Designing a minibinder against a Reinekea thioredoxin

A cysteine, the first of a Cys-x-x-Cys motif, marks the site we are looking at. It sits in a loop of our target, a thiol-disulfide isomerase and thioredoxin from Reinekea.

Here is the target sequence: MRLFLYHTLGCHLCELAEAAVQQVLDAASFIEPLQVEKIDIALDEQLLARYGETIPVIRLEHADEILGWPFEPSMVAAYLSANRAGQS

And here is our starting minibinder, 91 residues long: GLNLKSEKEKLKYIKENKRRLKIYVLIFARRKGYSSKSLEKLSVEEQIEILKKAAKEEKEEYPKMAEIYEILEILFESMGEEALKFIKENQ

Every structure and binding outcome here is computed, and none is measured.

At the start, the binder's first helix lies across the target's loop from Thr8 to Cys11, a helical patch around Ala42 and Leu48, and a second loop from Gly52 to Ile55. A binder loop reaches the target's Gly10, His12 and Glu15. We make each variant from the best design so far, the baseline, and compare the two. Mutations are always in the binder, and the residues they touch are the target's.

1. We begin in the first helix with histidine in place of Tyr24, which hydrogen-bonds to the backbone of Leu9. The predicted result is a large gain in binding. His24 keeps that bond and also settles against Gly10 and Cys11, so the smaller ring probably fits this loop more closely. Elsewhere, the binder's Arg20 picks up target Leu9, and its Glu58 forms a hydrogen bond to target His12. We carry His24 forward.

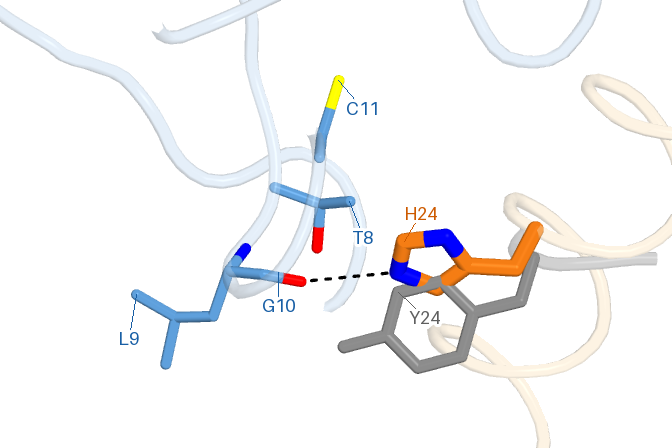
Histidine (orange) in place of Tyr24 (gray), with target residues Thr8, Leu9, Gly10 and Cys11 in blue. Throughout, dashed lines are the polar contacts of just the one model drawn; the discussion ignores those that don't recur across predictions.

2. Next comes alanine in place of Gln91, the residue that ends the binder's chain and only grazes Glu45. When this mutation enters the baseline, predicted binding holds steady. Ala91 makes no lasting contact, although the binder's Ser36 gains a backbone hydrogen bond with target Glu53. The position seems too peripheral to matter much, and we keep Gln91.

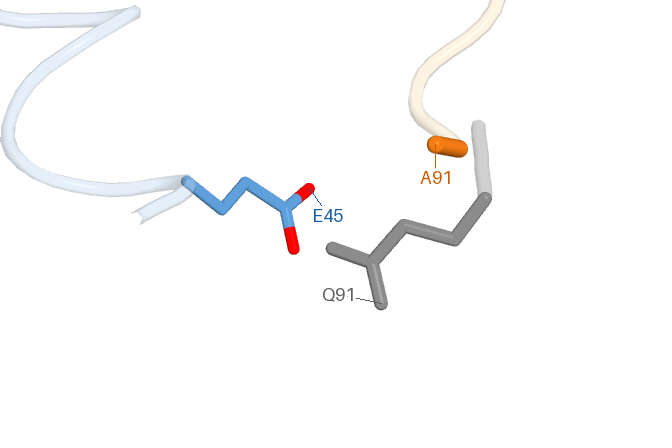
Alanine in place of Gln91, shown with target Glu45.

3. Back in the first helix, we put phenylalanine in place of Ile27, which rests against Cys11 and Ile55. This variant is predicted to bind less tightly than the baseline. The ring leaves both partners and meets Leu13. Both side chains are hydrophobic, so shape is the likely issue, with the compact, branched one better suited to this spot. Ile27 stays.

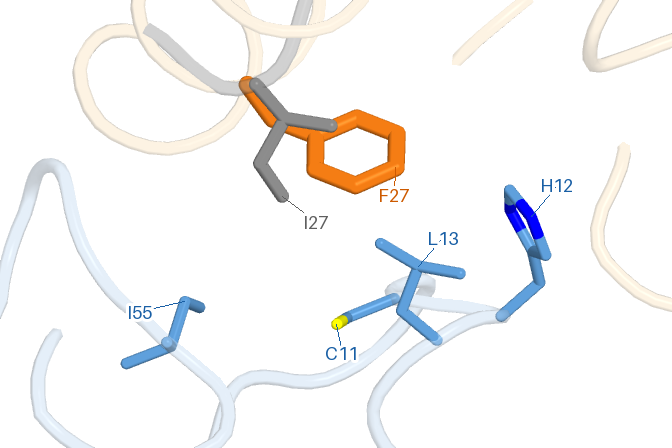
Phenylalanine in place of Ile27, with target Cys11, His12, Leu13 and Ile55.

4. Now we take two mutations together, tyrosine in place of Arg19 and asparagine in place of Met65. In the first helix, Arg19 lies against Ala42, Glu45 and Leu48 and hydrogen-bonds to the Ala42 backbone. Met65, in a loop, touches Gly10, His12 and Glu15. With this pair, predicted binding goes up. Tyr19 covers the same patch but hydrogen-bonds to Glu45, while Asn65 stays against Gly10 and His12 and hydrogen-bonds to Glu15. The binder's Ile68 also reaches target Gly10. Offering a donor to each glutamate plausibly helps, though we cannot divide the credit. Both mutations join the baseline.

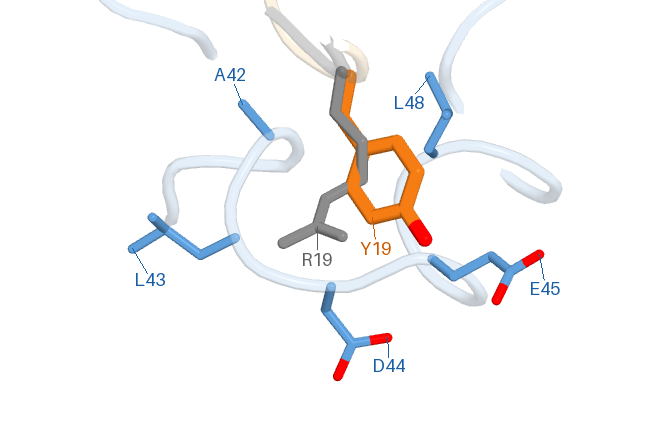
Tyrosine in place of Arg19, with target Ala42, Leu43, Asp44, Glu45 and Leu48.

5. In the third helix, we try arginine in place of Glu58, which hydrogen-bonds to His12. The mutation is worth a look, because it severely impairs predicted binding. Arg58 only brushes His12 and Leu13, and the binder's Asn65 loses its contact with target His12. A longer, positively charged side chain is probably a poor partner for that histidine. We keep Glu58.

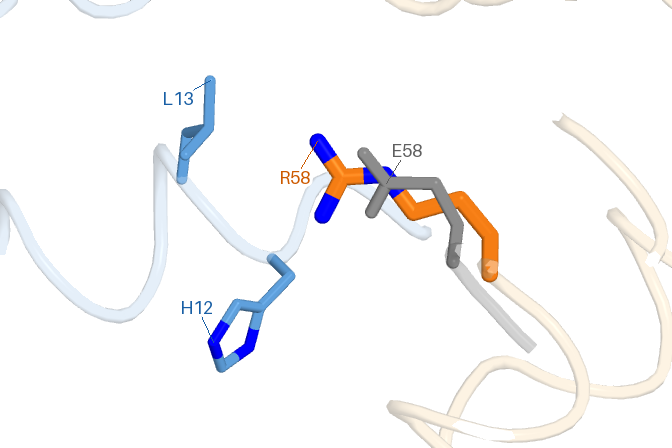
Arginine in place of Glu58, with target His12 and Leu13.

6. Consider aspartate in place of Arg20. From the first helix, this arginine forms a salt bridge with Asp40, hydrogen-bonds to Thr8 and leans on Leu9 and Ala42. The prediction is a large loss of binding. The binder can no longer be placed reliably, so we have no new contacts to read. A reasonable guess is that a short, negative side chain is repelled by Asp40 and offers little to pack with. Arg20 remains.

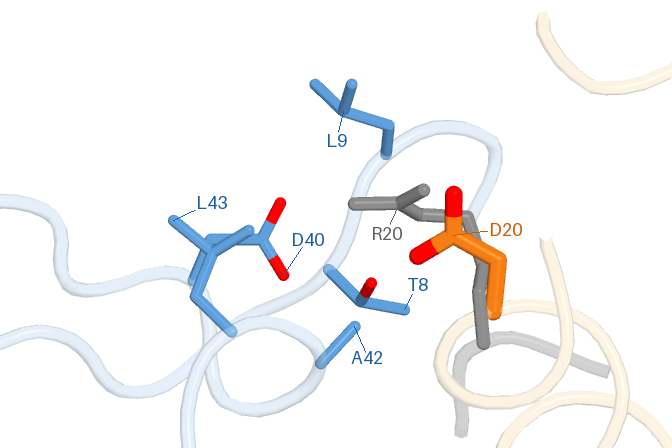
Aspartate in place of Arg20, overlaid on the baseline's pose, with target Thr8, Leu9, Asp40 and Ala42.

7. Here we have serine in place of His24, whose ring touches Thr8, Gly10 and Cys11 and hydrogen-bonds to the Leu9 backbone. When serine is introduced, modelled binding declines sharply. Ser24 holds no stable contact, presumably because it is too short to reach the loop. Other binder residues shift too: Ile23 trades target Ala42 for Gly52, Ile27 loses target Ile55, and Asn65 loses target His12. We retain His24.

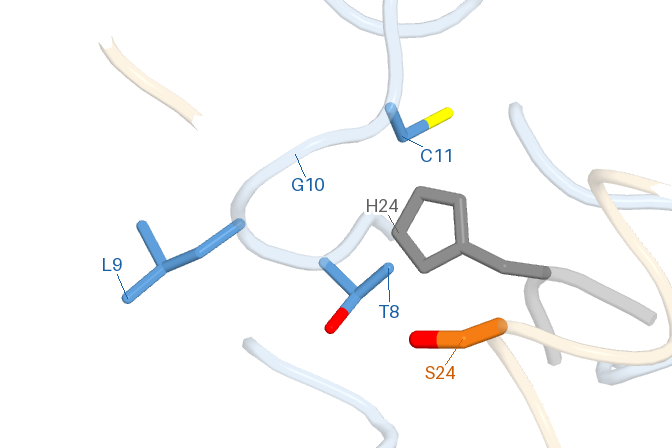
Serine in place of His24, with the target loop from Thr8 to Cys11.

8. This variant has leucine in place of Ile23 and phenylalanine in place of Tyr62. Ile23, in the first helix, nestles among Thr8, Ile41, Ala42, Leu48 and Ile55, while the loop residue Tyr62 rests on His12. The variant is expected to bind less tightly than the baseline. Leu23 exchanges Ile55 for Gly52, and Phe62 still meets His12. The binder's Ile27, Asn65 and Ile68 lose target Ile55, His12 and Gly10, respectively. Altered branching at position 23 may unsettle the fit, but the missing tyrosine hydroxyl could also matter. Neither mutation is kept.

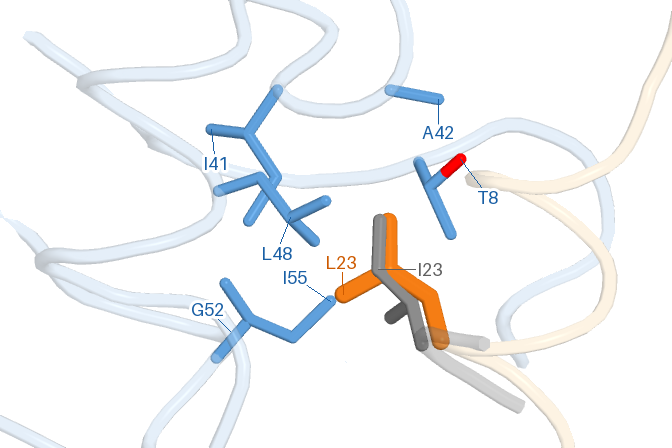
Leucine in place of Ile23, with target Thr8, Ile41, Ala42, Leu48, Gly52 and Ile55.

9. We pair asparagine in place of Tyr19 with threonine in place of Asn65. Tyr19 covers Ala42, Glu45 and Leu48, Asn65 touches Gly10 and His12, and they hydrogen-bond to Glu45 and Glu15, respectively. Computed binding goes down. Asn19 keeps the bond to Glu45 but no longer lies against it, and Thr65 retains only Gly10. The binder's His24 and Leu26 lose target Thr8 and Gly52, and its Tyr69 loses a hydrogen bond to the target's Gly10 backbone. Reduced contact at either position could be responsible, and the baseline stands.

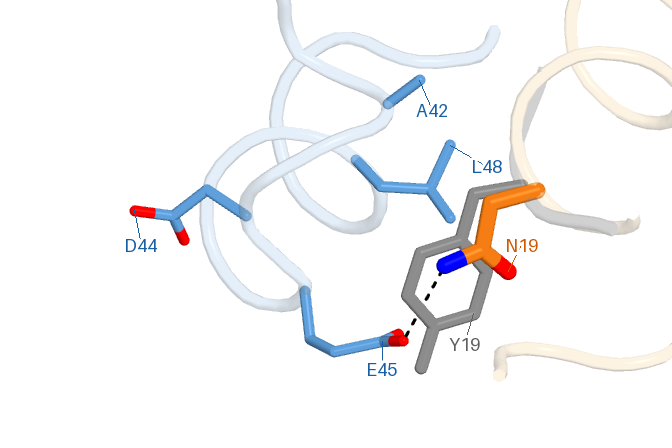
Asparagine in place of Tyr19, with target Ala42, Asp44, Glu45 and Leu48.

10. Further along the first helix, we put valine in place of Arg30, which hydrogen-bonds to the backbone of Glu53 and Ile55. This one deserves attention because it greatly weakens predicted binding. No trustworthy arrangement of the complex emerges. Valine has neither arginine's reach nor its side-chain donors, so the binder probably loses an anchor on this loop. Arg30 stays.

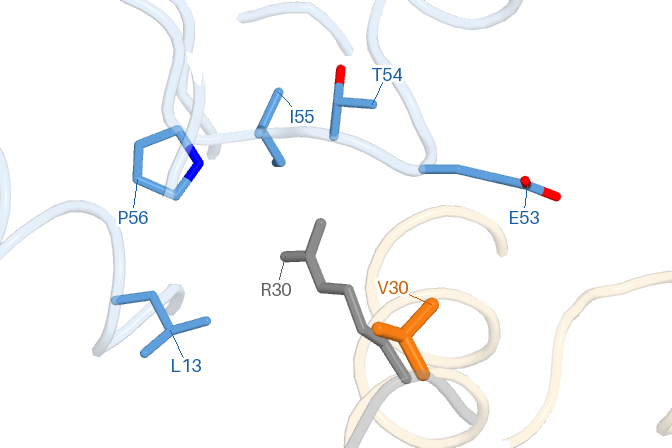
Valine in place of Arg30, with target Leu13, Glu53, Thr54, Ile55 and Pro56.

11. One helical turn back, we try phenylalanine in place of Leu26, which lies against Gly52 and Glu53. The predicted call is essentially no change in binding. Phe26 touches the same residues, though the binder's Ile27 loses target Ile55. There appears to be room for a ring here, but no benefit from it, and we keep Leu26.

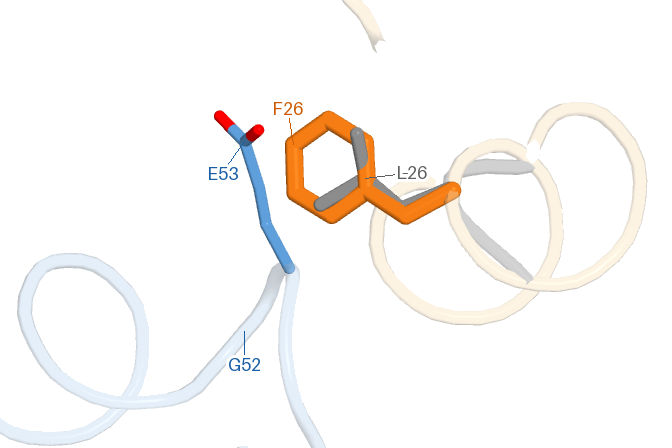
Phenylalanine in place of Leu26, with target Gly52 and Glu53.

12. Now take arginine in place of Ile23, along with histidine in place of Lys64. Ile23 occupies the hydrophobic patch around Ile41, Leu48 and Ile55, and Lys64 makes a salt bridge from its loop to Glu15. When both are introduced, predicted binding falls steeply, and the binder's position becomes uncertain. Burying a charge among those nonpolar residues is a likely cause, but giving up the lysine's salt bridge may contribute. We take neither forward.

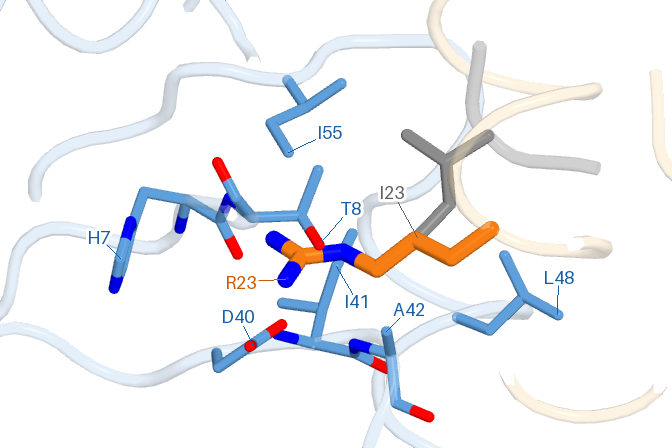
Arginine in place of Ile23, overlaid on the baseline's pose, with target residues including Thr8, Ile41, Leu48 and Ile55.

13. We next put leucine in place of Arg20, the partner of Thr8, Leu9, Asp40 and Ala42. This variant is predicted to bind about as tightly as the baseline. Leu20 sits against Thr8 and Leu9 with no salt bridge or hydrogen bond, and the binder's His24 loses target Thr8. So the salt bridge looks dispensable when nonpolar contact stands in, which suggests that aspartate's trouble was its own charge or short reach. The baseline keeps Arg20.

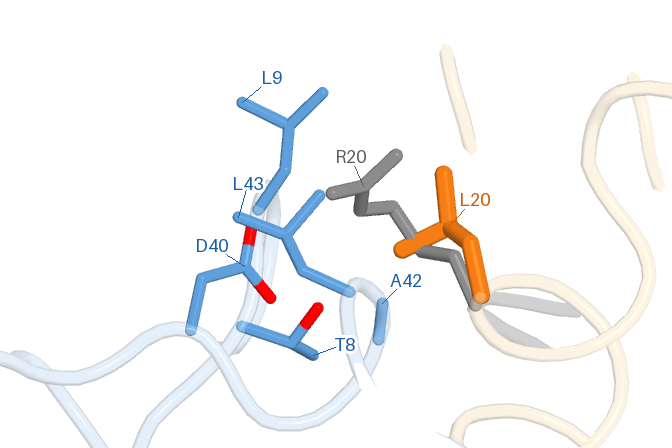
Leucine in place of Arg20, with target Thr8, Leu9, Asp40, Ala42 and Leu43.

14. Here we combine tyrosine in place of Ile23 with methionine in place of Asn65. Ile23 sits among Thr8, Ile41, Ala42, Leu48 and Ile55, and Asn65 touches Gly10 and His12 while bonding to Glu15. Modelled binding goes far down, leaving no dependable picture of the complex. Methionine was already accommodated at position 65 in earlier designs, so we may suspect tyrosine's bulk, although this variant does not isolate it. Both are set aside.

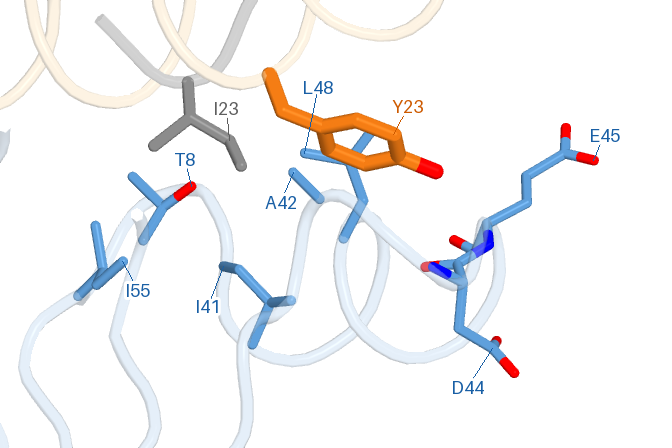
Tyrosine in place of Ile23, overlaid on the baseline's pose, with target residues including Ile41, Ala42, Leu48 and Ile55.

15. We now put serine in place of Asn65, testing those contacts with Gly10, His12 and Glu15 through a single mutation. It merits a look because it impairs predicted binding. Ser65 only skims Gly10 and Glu15. The binder's Glu58 also loses its hydrogen bond to target His12, while its Tyr19 gains target Asp44. Serine is probably too short to bond to Glu15 as asparagine does, so Asn65 remains.

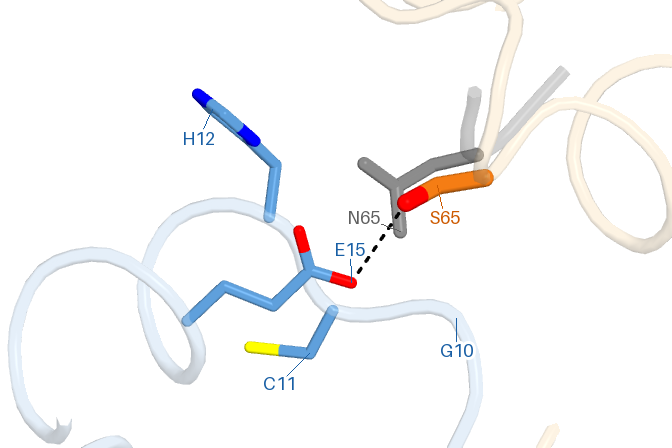
Serine in place of Asn65, with target Gly10, Cys11, His12 and Glu15.

16. In the third helix again, we try glutamine in place of Glu58, the hydrogen-bond partner of His12. The predicted call is a gain in binding. Gln58 bonds to the same histidine, so the contacts do not explain the difference. Perhaps a neutral amide of the same length is more comfortable near the acidic Glu15 of the target. We carry Gln58 forward.

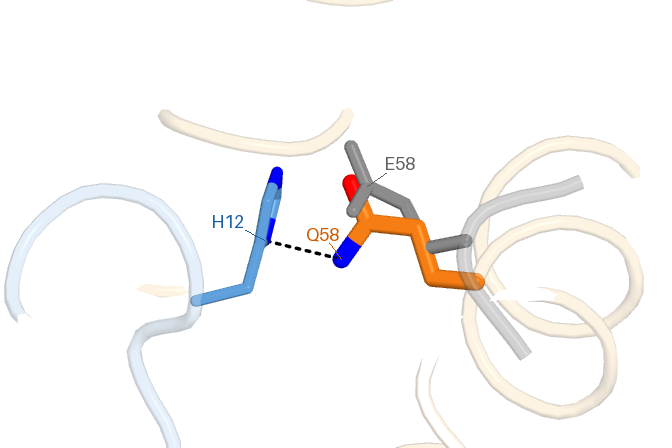
Glutamine in place of Glu58, with target His12.

That variant is our best overall. It carries Tyr19, His24, Gln58 and Asn65, and it is predicted to bind far better than the starting design, with a confidently modelled interface.

Here is its sequence: GLNLKSEKEKLKYIKENKYRLKIHVLIFARRKGYSSKSLEKLSVEEQIEILKKAAKEQKEEYPKNAEIYEILEILFESMGEEALKFIKENQ

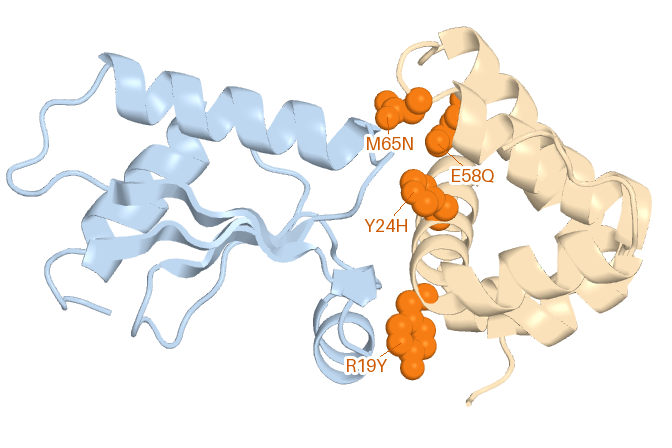
The whole final complex, with the target in pale blue, the binder in pale orange and the side chains that differ from the start as orange spheres.

So what does this target want from a binder? The predictions favor a first helix that carries most of the interface. It presents isoleucine at 23 to the target's hydrophobic patch, and isoleucine at 27 to target Cys11 and Ile55. Histidine at 24 fits against the cysteine loop, and arginine at 30 reaches the backbone of target Glu53 and Ile55. There is more freedom at position 20, which takes arginine or leucine, and at 26, which takes leucine or phenylalanine.

Around that core, the predictions favor neutral hydrogen-bonding side chains with enough reach: glutamine at 58 for target His12, asparagine at 65 for target Glu15, and tyrosine at 19 for target Glu45, though that tyrosine is never tested alone.

They disfavor aspartate at binder position 20, serine at 24 or 65, phenylalanine at 27, valine at 30 and arginine at 58. They also counsel caution in replacing Ile23, since every variant that does so is predicted to bind worse, albeit always with a second mutation alongside.